# Minibinder edits against a Promicromonosporaceae hexapeptide repeat protein

The target is a transferase family hexapeptide repeat protein from Promicromonosporaceae.

Target sequence: MTRRNTSRVEFEEYGRTVVYRRHRNGGGLVSPNASVDATAFVASDAWIEDGARVGARTTVGAGSWVDVDADVGDGVVIGPNVHVGQRAEVGDEVHLGKGVRLGADVRVAARTRLPEDFVVAPGEVVHRTRWGVAA

Starting binder sequence: SEKLLKEIMEEFEKELRAEFEKLKKKNGGEGLTYIELFNIFRPLLRQYPDEFPAELFKVFDEVKEEFLQ

Folding the sequences together gives this model.
């Protein structure tokens, strides 16, 4: 007997049906063409869009949005209400504080920590320095 | 450019409110869930210049409080 798929969630968008599936760890919304590691936690009101990747042991906090084709590495901590913009690349072990906004095509180097409400403009490259965060 | 940003934010707010009201009416006049509000916000945001994502998020954050259940 096959298990019925009760994790399927549908929305109407411009006359099209758009389908997501609830991620087992946390219940968050995952697009069919996204790649989310089973060990990742995705909060039930978070969104993972088409083509996005979320690596092992990563946490995606409440209300956060991992946008189309974004690449989020392993061991990342994404706080609540964060936007990871389209095609953004977030390196392993990065910490994104509550309310962080990463623009499209942003690259955040591994192990960088971005404070609450930090905004990274589209296309910027962000990394740690011994004095803090630089872009 | 400050004038342009203000006009973009005002137009975004206007469209966002219109879509929220439309869904609210369709759902019987009750408040909306965060998921429902965000589902409207995402495709709308994509129709706007990508130079001001933080400012448009701010508009969404403020307006959604009027519609949340």
């Amino acid at each position: 007997m096959t298990r019925r798929n009760t994790s399927r969630v549908e929305f109407e968008e411009y006359g099209r049906t758009v389908v997501y599936r609830r991620h087992r760890n946390g219940g968050g919304l995952v697009s069919p063409n996204a790649s989310v590691d089973a060990t990742a936690f995705v909060a039930s009101d978070a969104w993972i869009e088409d083509g996005a990747r979320v690596g092992a042991r990563t946490t995606v906090g409440a209300g956060s949005w991992v946008d189309v084709d974004a690449d989020v590495g392993d061991g990342v901590v994404i706080g609540p209400n964060v936007h990871v913009g389209q095609r953004a690349e977030v390196g392993d072990e990065v910490h994104l504080g509550k309310g962080v906004r990463l623009g499209a095509d942003v690259r955040v180097a591994a192990r960088t920590r971005l404070p609450e409400d930090f905004v990274v403009a589209p296309g910027e490259v962000v990394h740690r320095t011994r004095w803090g965060v630089a872009a | 450019s400050e004038k342009l940003l203000k006009e973009i934010m005002e137009e975004f707010e206007k469209e966002l409110r219109a879509e929220f009201e439309k869904l609210k009416k369709k759902n019987g006049g009750e408040g909306l869930t965060y998921i429902e509000l965000f589902n409207i916000f995402r495709p709308l945001l994509r129709q706007y210049p990508d130079e001001f994502p933080a400012e448009l998020f701010k508009v969404f954050d403020e307006v959604k409080e009027e519609f949340l259940q």

All structures and changes in binding described here are computed by a model, not measured.

## 1. P53->T

Binder residue P53, in helix 3, has no lasting contact with the target. P53->T is predicted to render the binder far more potent at binding, and this mutant becomes the parent, the design on which further edits are made. The threonine only grazes target H83, too little to explain the gain. Replacing a rigid proline may let this part of the binder settle into a better shape.

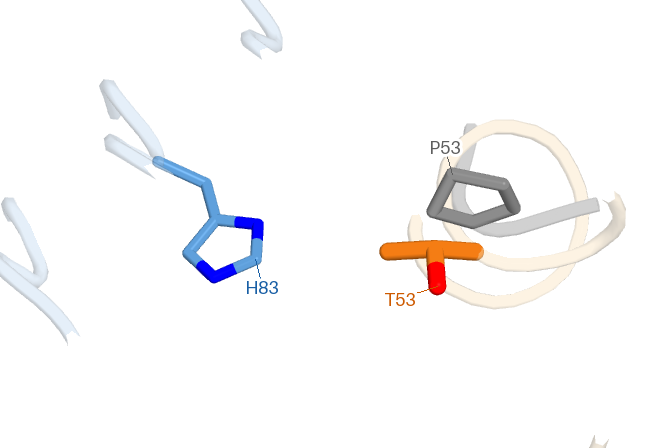
P53->T beside target H83, with the old side chain in gray, the new one in orange and the target in blue. In every panel, a dashed line is a polar contact in that particular model; the description keeps to bonds found in a majority of the models.

## 2. R42->Y

R42, in binder helix 2, forms salt bridges with target E13 and E49, hydrogen-bonds to Y20 and lies against W47 and W65. What happens to predicted binding with R42->Y is that it drops sharply, so the parent stays. The model cannot place the mutant reliably. Tyrosine could in principle pack against tryptophans, but it lacks the positive charge that the target's glutamates probably require.

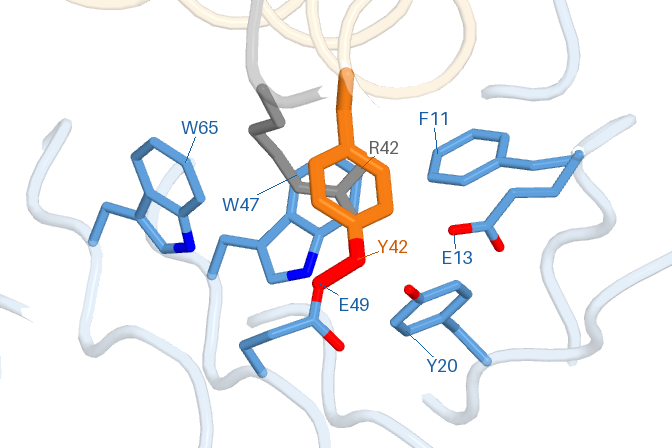
R42->Y among target F11, E13, Y20, W47, E49 and W65.

## 3. R46->E

One turn along helix 2, R46 rests on target W65 and makes a salt bridge with D67. With R46->E, the model suggests, the binder may well bind far less avidly, and the edit is dropped. No dependable bound structure emerges. The likely cause is charge reversal, which turns attraction to target D67 into repulsion.

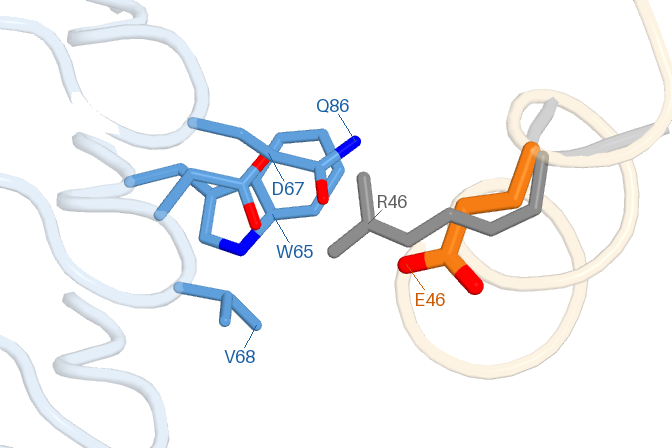
R46->E laid onto the parent's pose, with target W65, D67, V68 and Q86.

## 4. F38->Y + R42->E + P43->V + T53->F

In helix 2, F38 and R42 lie on target W47 and W65, R42 also engages target E13, E49 and Y20, and P43 rests on target Y14. In helix 3, T53 grazes target H83. Together the edits are predicted to render the binder far less potent, and none is kept. The mutant's placement is uncertain. Putting glutamate beside target E13 and E49 is a plausible culprit, though the effects cannot be separated.

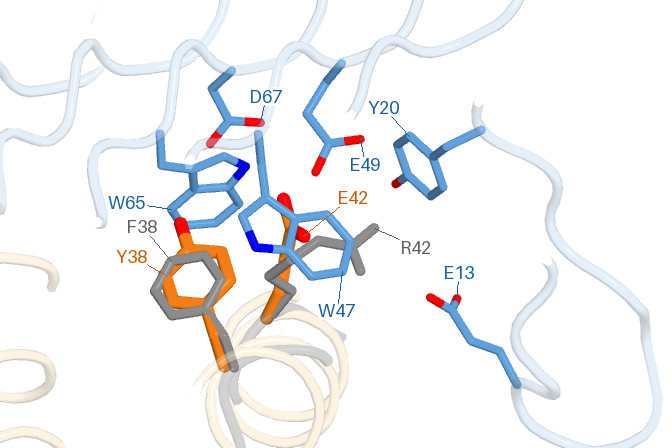
R42->E + F38->Y laid onto the parent's pose, with target E13, Y20, W47, E49, W65 and D67.

## 5. F38->Y

This time the edit to F38, whose ring sits against target W47 and W65, comes alone. What happens to computed binding is that it goes down, and the parent keeps phenylalanine. Tyrosine meets the same tryptophans, and binder D50 gains contact with target A104, so the contacts do not explain the loss. The added hydroxyl may be costly to bury on this nonpolar patch.

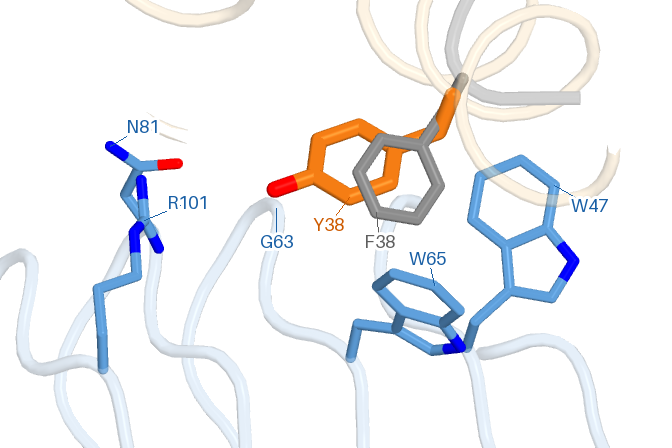
F38->Y with target W47, G63, W65, N81 and R101.

## 6. L45->V

L45, in helix 2, leans on target W65. With L45->V, the binder is expected to bind more avidly, and the mutant becomes the parent. Valine still reaches target W65. Since the partner is unchanged, the gain may come from fit, with a shorter hydrophobic side chain sitting more comfortably against the broad indole ring.

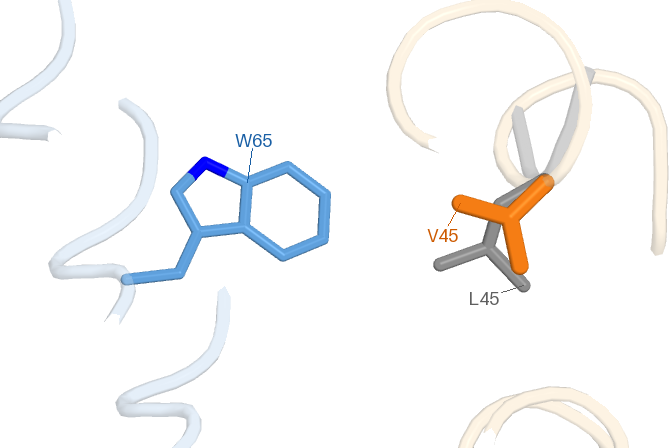
L45->V beside target W65.

## 7. F60->Y

F60 lies in helix 3 and makes no persistent contact with the target. F60->Y is predicted to render the binder far less potent, so phenylalanine stays. The model finds no trustworthy pose, leaving no contacts to explain the result. One possibility is that F60 helps hold the binder's helices together, in a space that does not accept a hydroxyl.

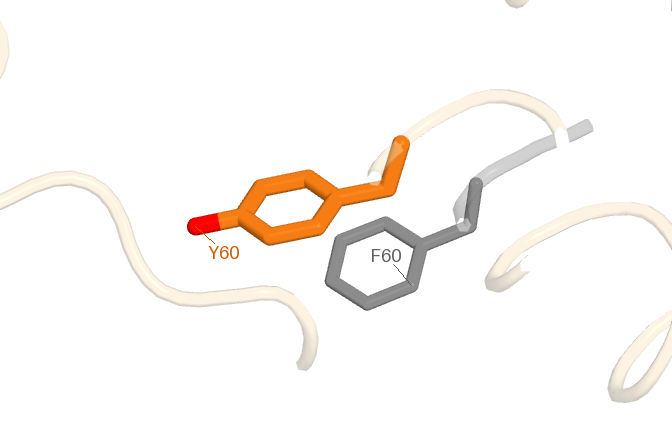
F60->Y laid onto the parent's pose, with no target residue near enough to draw.

## 8. Y34->Q

Y34, in helix 2, lies against target G63 and hydrogen-bonds to its backbone. What happens to modelled binding with Y34->Q is that it falls, and the parent is unchanged. Glutamine touches target D45 instead, while binder A54 loses contact with target R101. The new contact probably does not make up for the lost hydrogen bond.

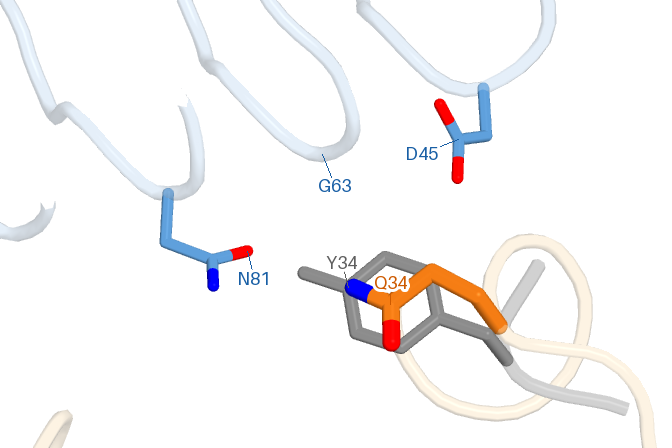
Y34->Q with target D45, G63 and N81.

## 9. N39->V + R42->K + D50->R + F57->S

In helix 2, N39 touches target F11 and W47, and R42 engages target E13, E49, Y20, W47 and W65. In helix 3, D50 meets target A104, and F57 covers target W65, H83 and R101. With these edits, the binder may well bind far less avidly, by the model's prediction, and all are discarded.

K42 keeps arginine's polar partners, but binder positions 35, 39 and 42 all lose target W47. S57 barely reaches target H83 and R101, and R50 brings a positive charge near target R87. Target W65 gains binder F41 and T53 but loses V45. Lost aromatic packing and charge repulsion could both contribute.

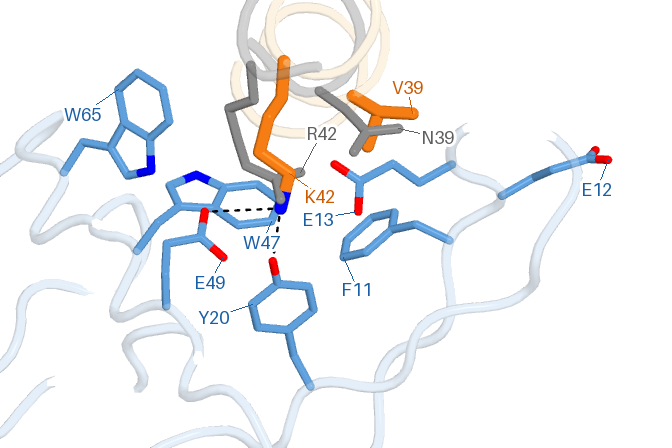
R42->K + N39->V among target F11, E12, E13, Y20, W47, E49 and W65.

## 10. N39->A

N39 holds a polar side chain against the rings of target F11 and W47. N39->A is computed to render the binder more potent, and the edit is carried forward. Alanine keeps these contacts, and binder R46 gains a salt bridge with target E49. A methyl group probably suits this aromatic surface better than an amide, which gives up water there without finding a hydrogen-bond partner.

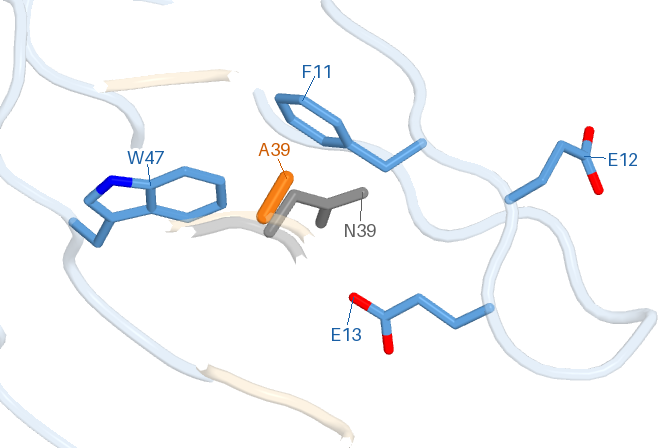
N39->A with target F11, E12, E13 and W47.

## 11. T53->K

T53, in helix 3, only brushes target H83. What happens to predicted binding with T53->K is that it goes down, so threonine remains. Lysine finds no steady partner on the target. So faint a lost contact explains little, and a long, charged side chain may simply support the local structure less well.

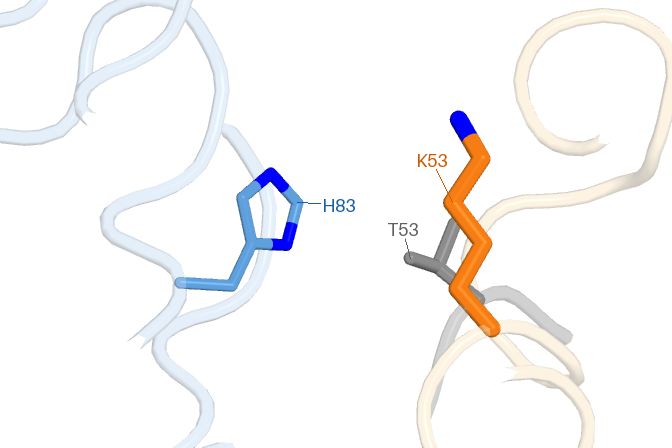
T53->K near target H83.

## 12. V45->A

V45 sits against target W65. With V45->A, the binder is expected to bind less avidly, and the parent keeps valine. Alanine no longer reaches the target, and binder A54 parts from target R101. Taken with the leucine result, this suggests a preferred size at position 45: enough to touch the tryptophan, but compact.

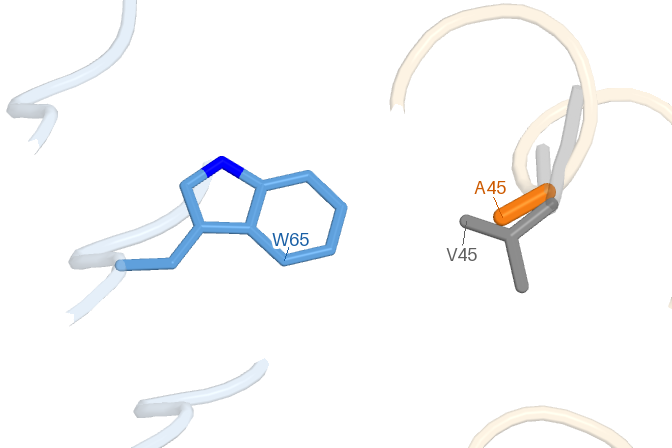
V45->A beside target W65.

## 13. T53->S

This edit keeps the hydroxyl of T53, which lightly touches target H83, and removes its methyl group. T53->S is predicted to render the binder far less potent and is not kept. Serine brushes H83 as threonine does, though binder A54 loses target R101. The contacts hardly account for so large a drop. A hydroxyl alone appears insufficient, and threonine's branched shape may be what matters.

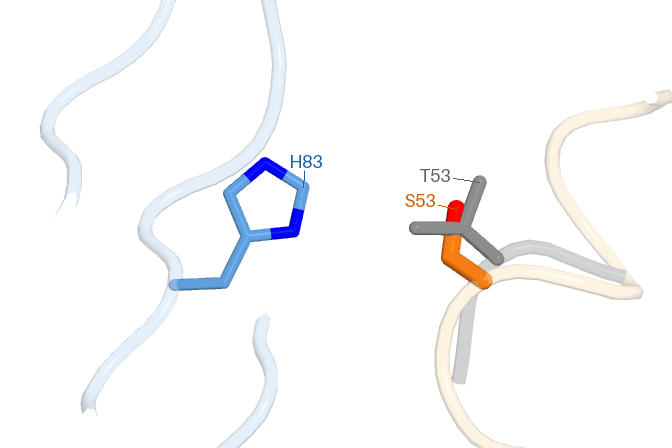
T53->S near target H83.

## 14. K3->E

K3, in helix 1, has no regular partner on the target. What happens to computed binding with K3->E is that it stays about level, and the parent is retained. Glutamate also makes no lasting contact. This charge reversal is probably tolerated because it lies away from the interface.

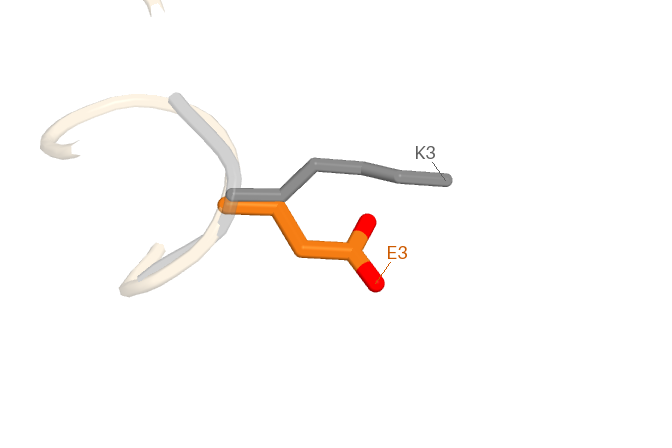
K3->E, with no target residue near enough to draw.

## 15. R46->Q

In the parent, R46 forms salt bridges with target E49 and D67 and lies on W65. With R46->Q, the model suggests, the binder may well bind less avidly, so arginine stays. Glutamine only skims target W65 and D67, and binder A54 loses target R101. A loss with a neutral residue, alongside the large one with glutamate, points to a need for positive charge here.

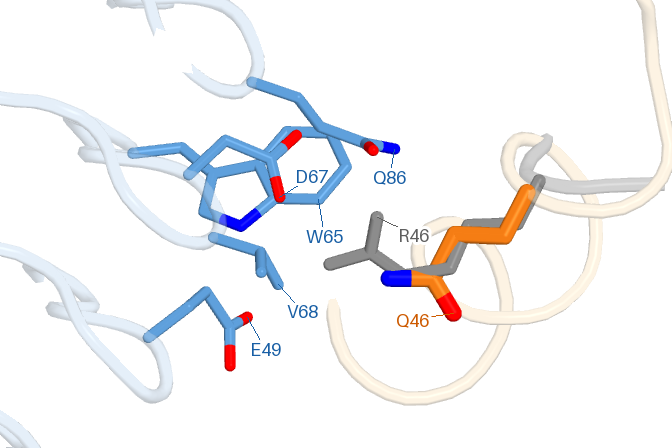
R46->Q with target E49, W65, D67, V68 and Q86.

## 16. E30->K + Y34->N + F38->M + R46->K

E30, in a binder loop, has no stable target contact. In helix 2, Y34 touches target D45 and G63 and hydrogen-bonds to the latter's backbone, F38 lies on target W47 and W65, and R46 engages target E49, D67 and W65. The combination is predicted to render the binder more potent, and the mutant becomes the parent.

N34 hydrogen-bonds to target D45, and M38 covers the same tryptophans. K46 keeps target W65 and D67, gives up E49 and adds a hydrogen bond to Q86, while K30 stays free. Binder F41 now reaches target W65, and binder A54 loses target R101, so that contact seems dispensable. Flexible methionine packing and the new hydrogen bonds may help, but no single edit can be credited.

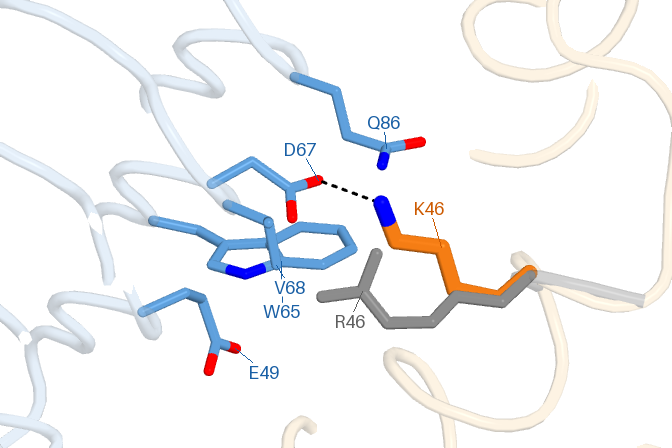
R46->K with target E49, W65, D67, V68 and Q86.

## 17. K64->T

K64, in helix 3, makes glancing contact with target N81. What happens to modelled binding with K64->T is that it essentially stays put, and the edit is not adopted. Threonine has no steady target contact, which suggests that the lysine's touch contributes little.

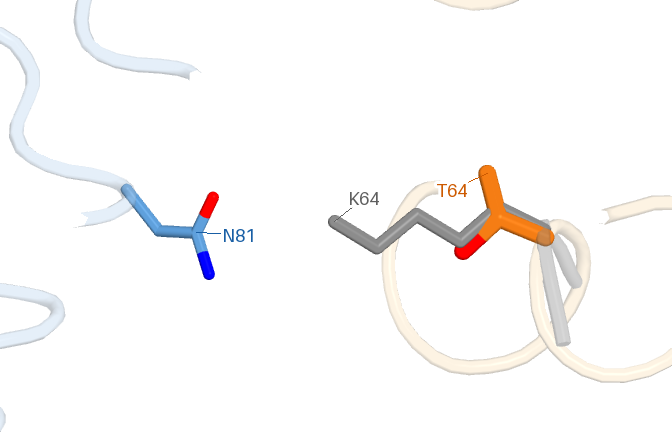
K64->T near target N81.

## 18. A39->V

A39 rests on target F11 and W47. With A39->V, the binder is expected to bind much as before, and the parent keeps alanine. Valine holds these contacts and adds target E13, while binder Q47 stops packing against target Y14. The changes may offset each other, and either small nonpolar residue appears to fit.

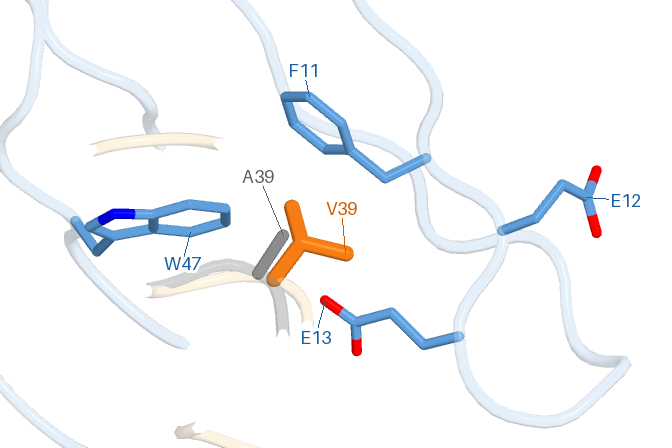
A39->V with target F11, E12, E13 and W47.

## The best design and what the target wants

The best design is mutant 16, which is predicted to bind far better than the start. It carries E30->K + Y34->N + F38->M + N39->A + L45->V + R46->K + P53->T.

Final binder sequence: SEKLLKEIMEEFEKELRAEFEKLKKKNGGKGLTNIELMAIFRPLVKQYPDEFTAELFKVFDEVKEEFLQ

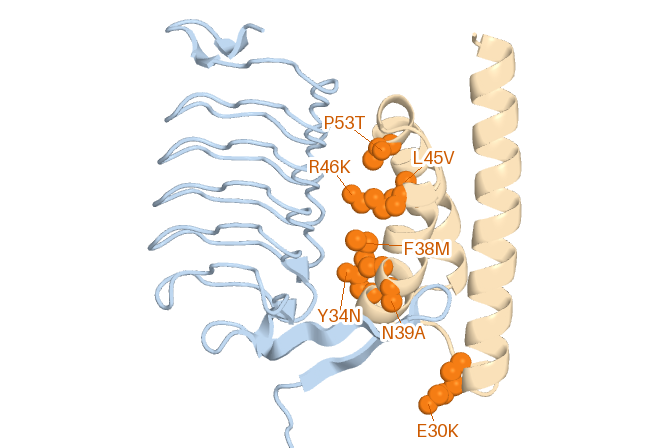
The whole final complex, with the target in pale blue, the binder in pale orange and side chains that differ from the start as orange spheres.

The predictions favor a binder whose helix 2 lays a nonpolar face over target F11, W47 and W65. Binder I35, M38, A39, F41 and V45 form that face, with alanine or valine suiting position 39 and valine preferred to leucine or alanine at 45. Beside it, they favor positive charge: arginine at 42 for target E13, E49 and Y20, and lysine or arginine at 46 for target D67. Position 34 appears to benefit from a side chain that hydrogen-bonds to the target.

At the edge, binder P43 and Q47 meet target Y14. From helix 3, F57 covers target W65, H83 and R101, and D61 pairs with target R101, although none of these binder positions is tested alone. The predictions also favor threonine at 53 and phenylalanine at 60, despite their having little or no target contact.

They disfavor acidic or neutral replacements at 42 and 46, tyrosine at 38 or 60, glutamine at 34, and proline, serine or lysine at 53. Less certainly, they argue against shrinking binder F57 or placing a positive charge near target R87.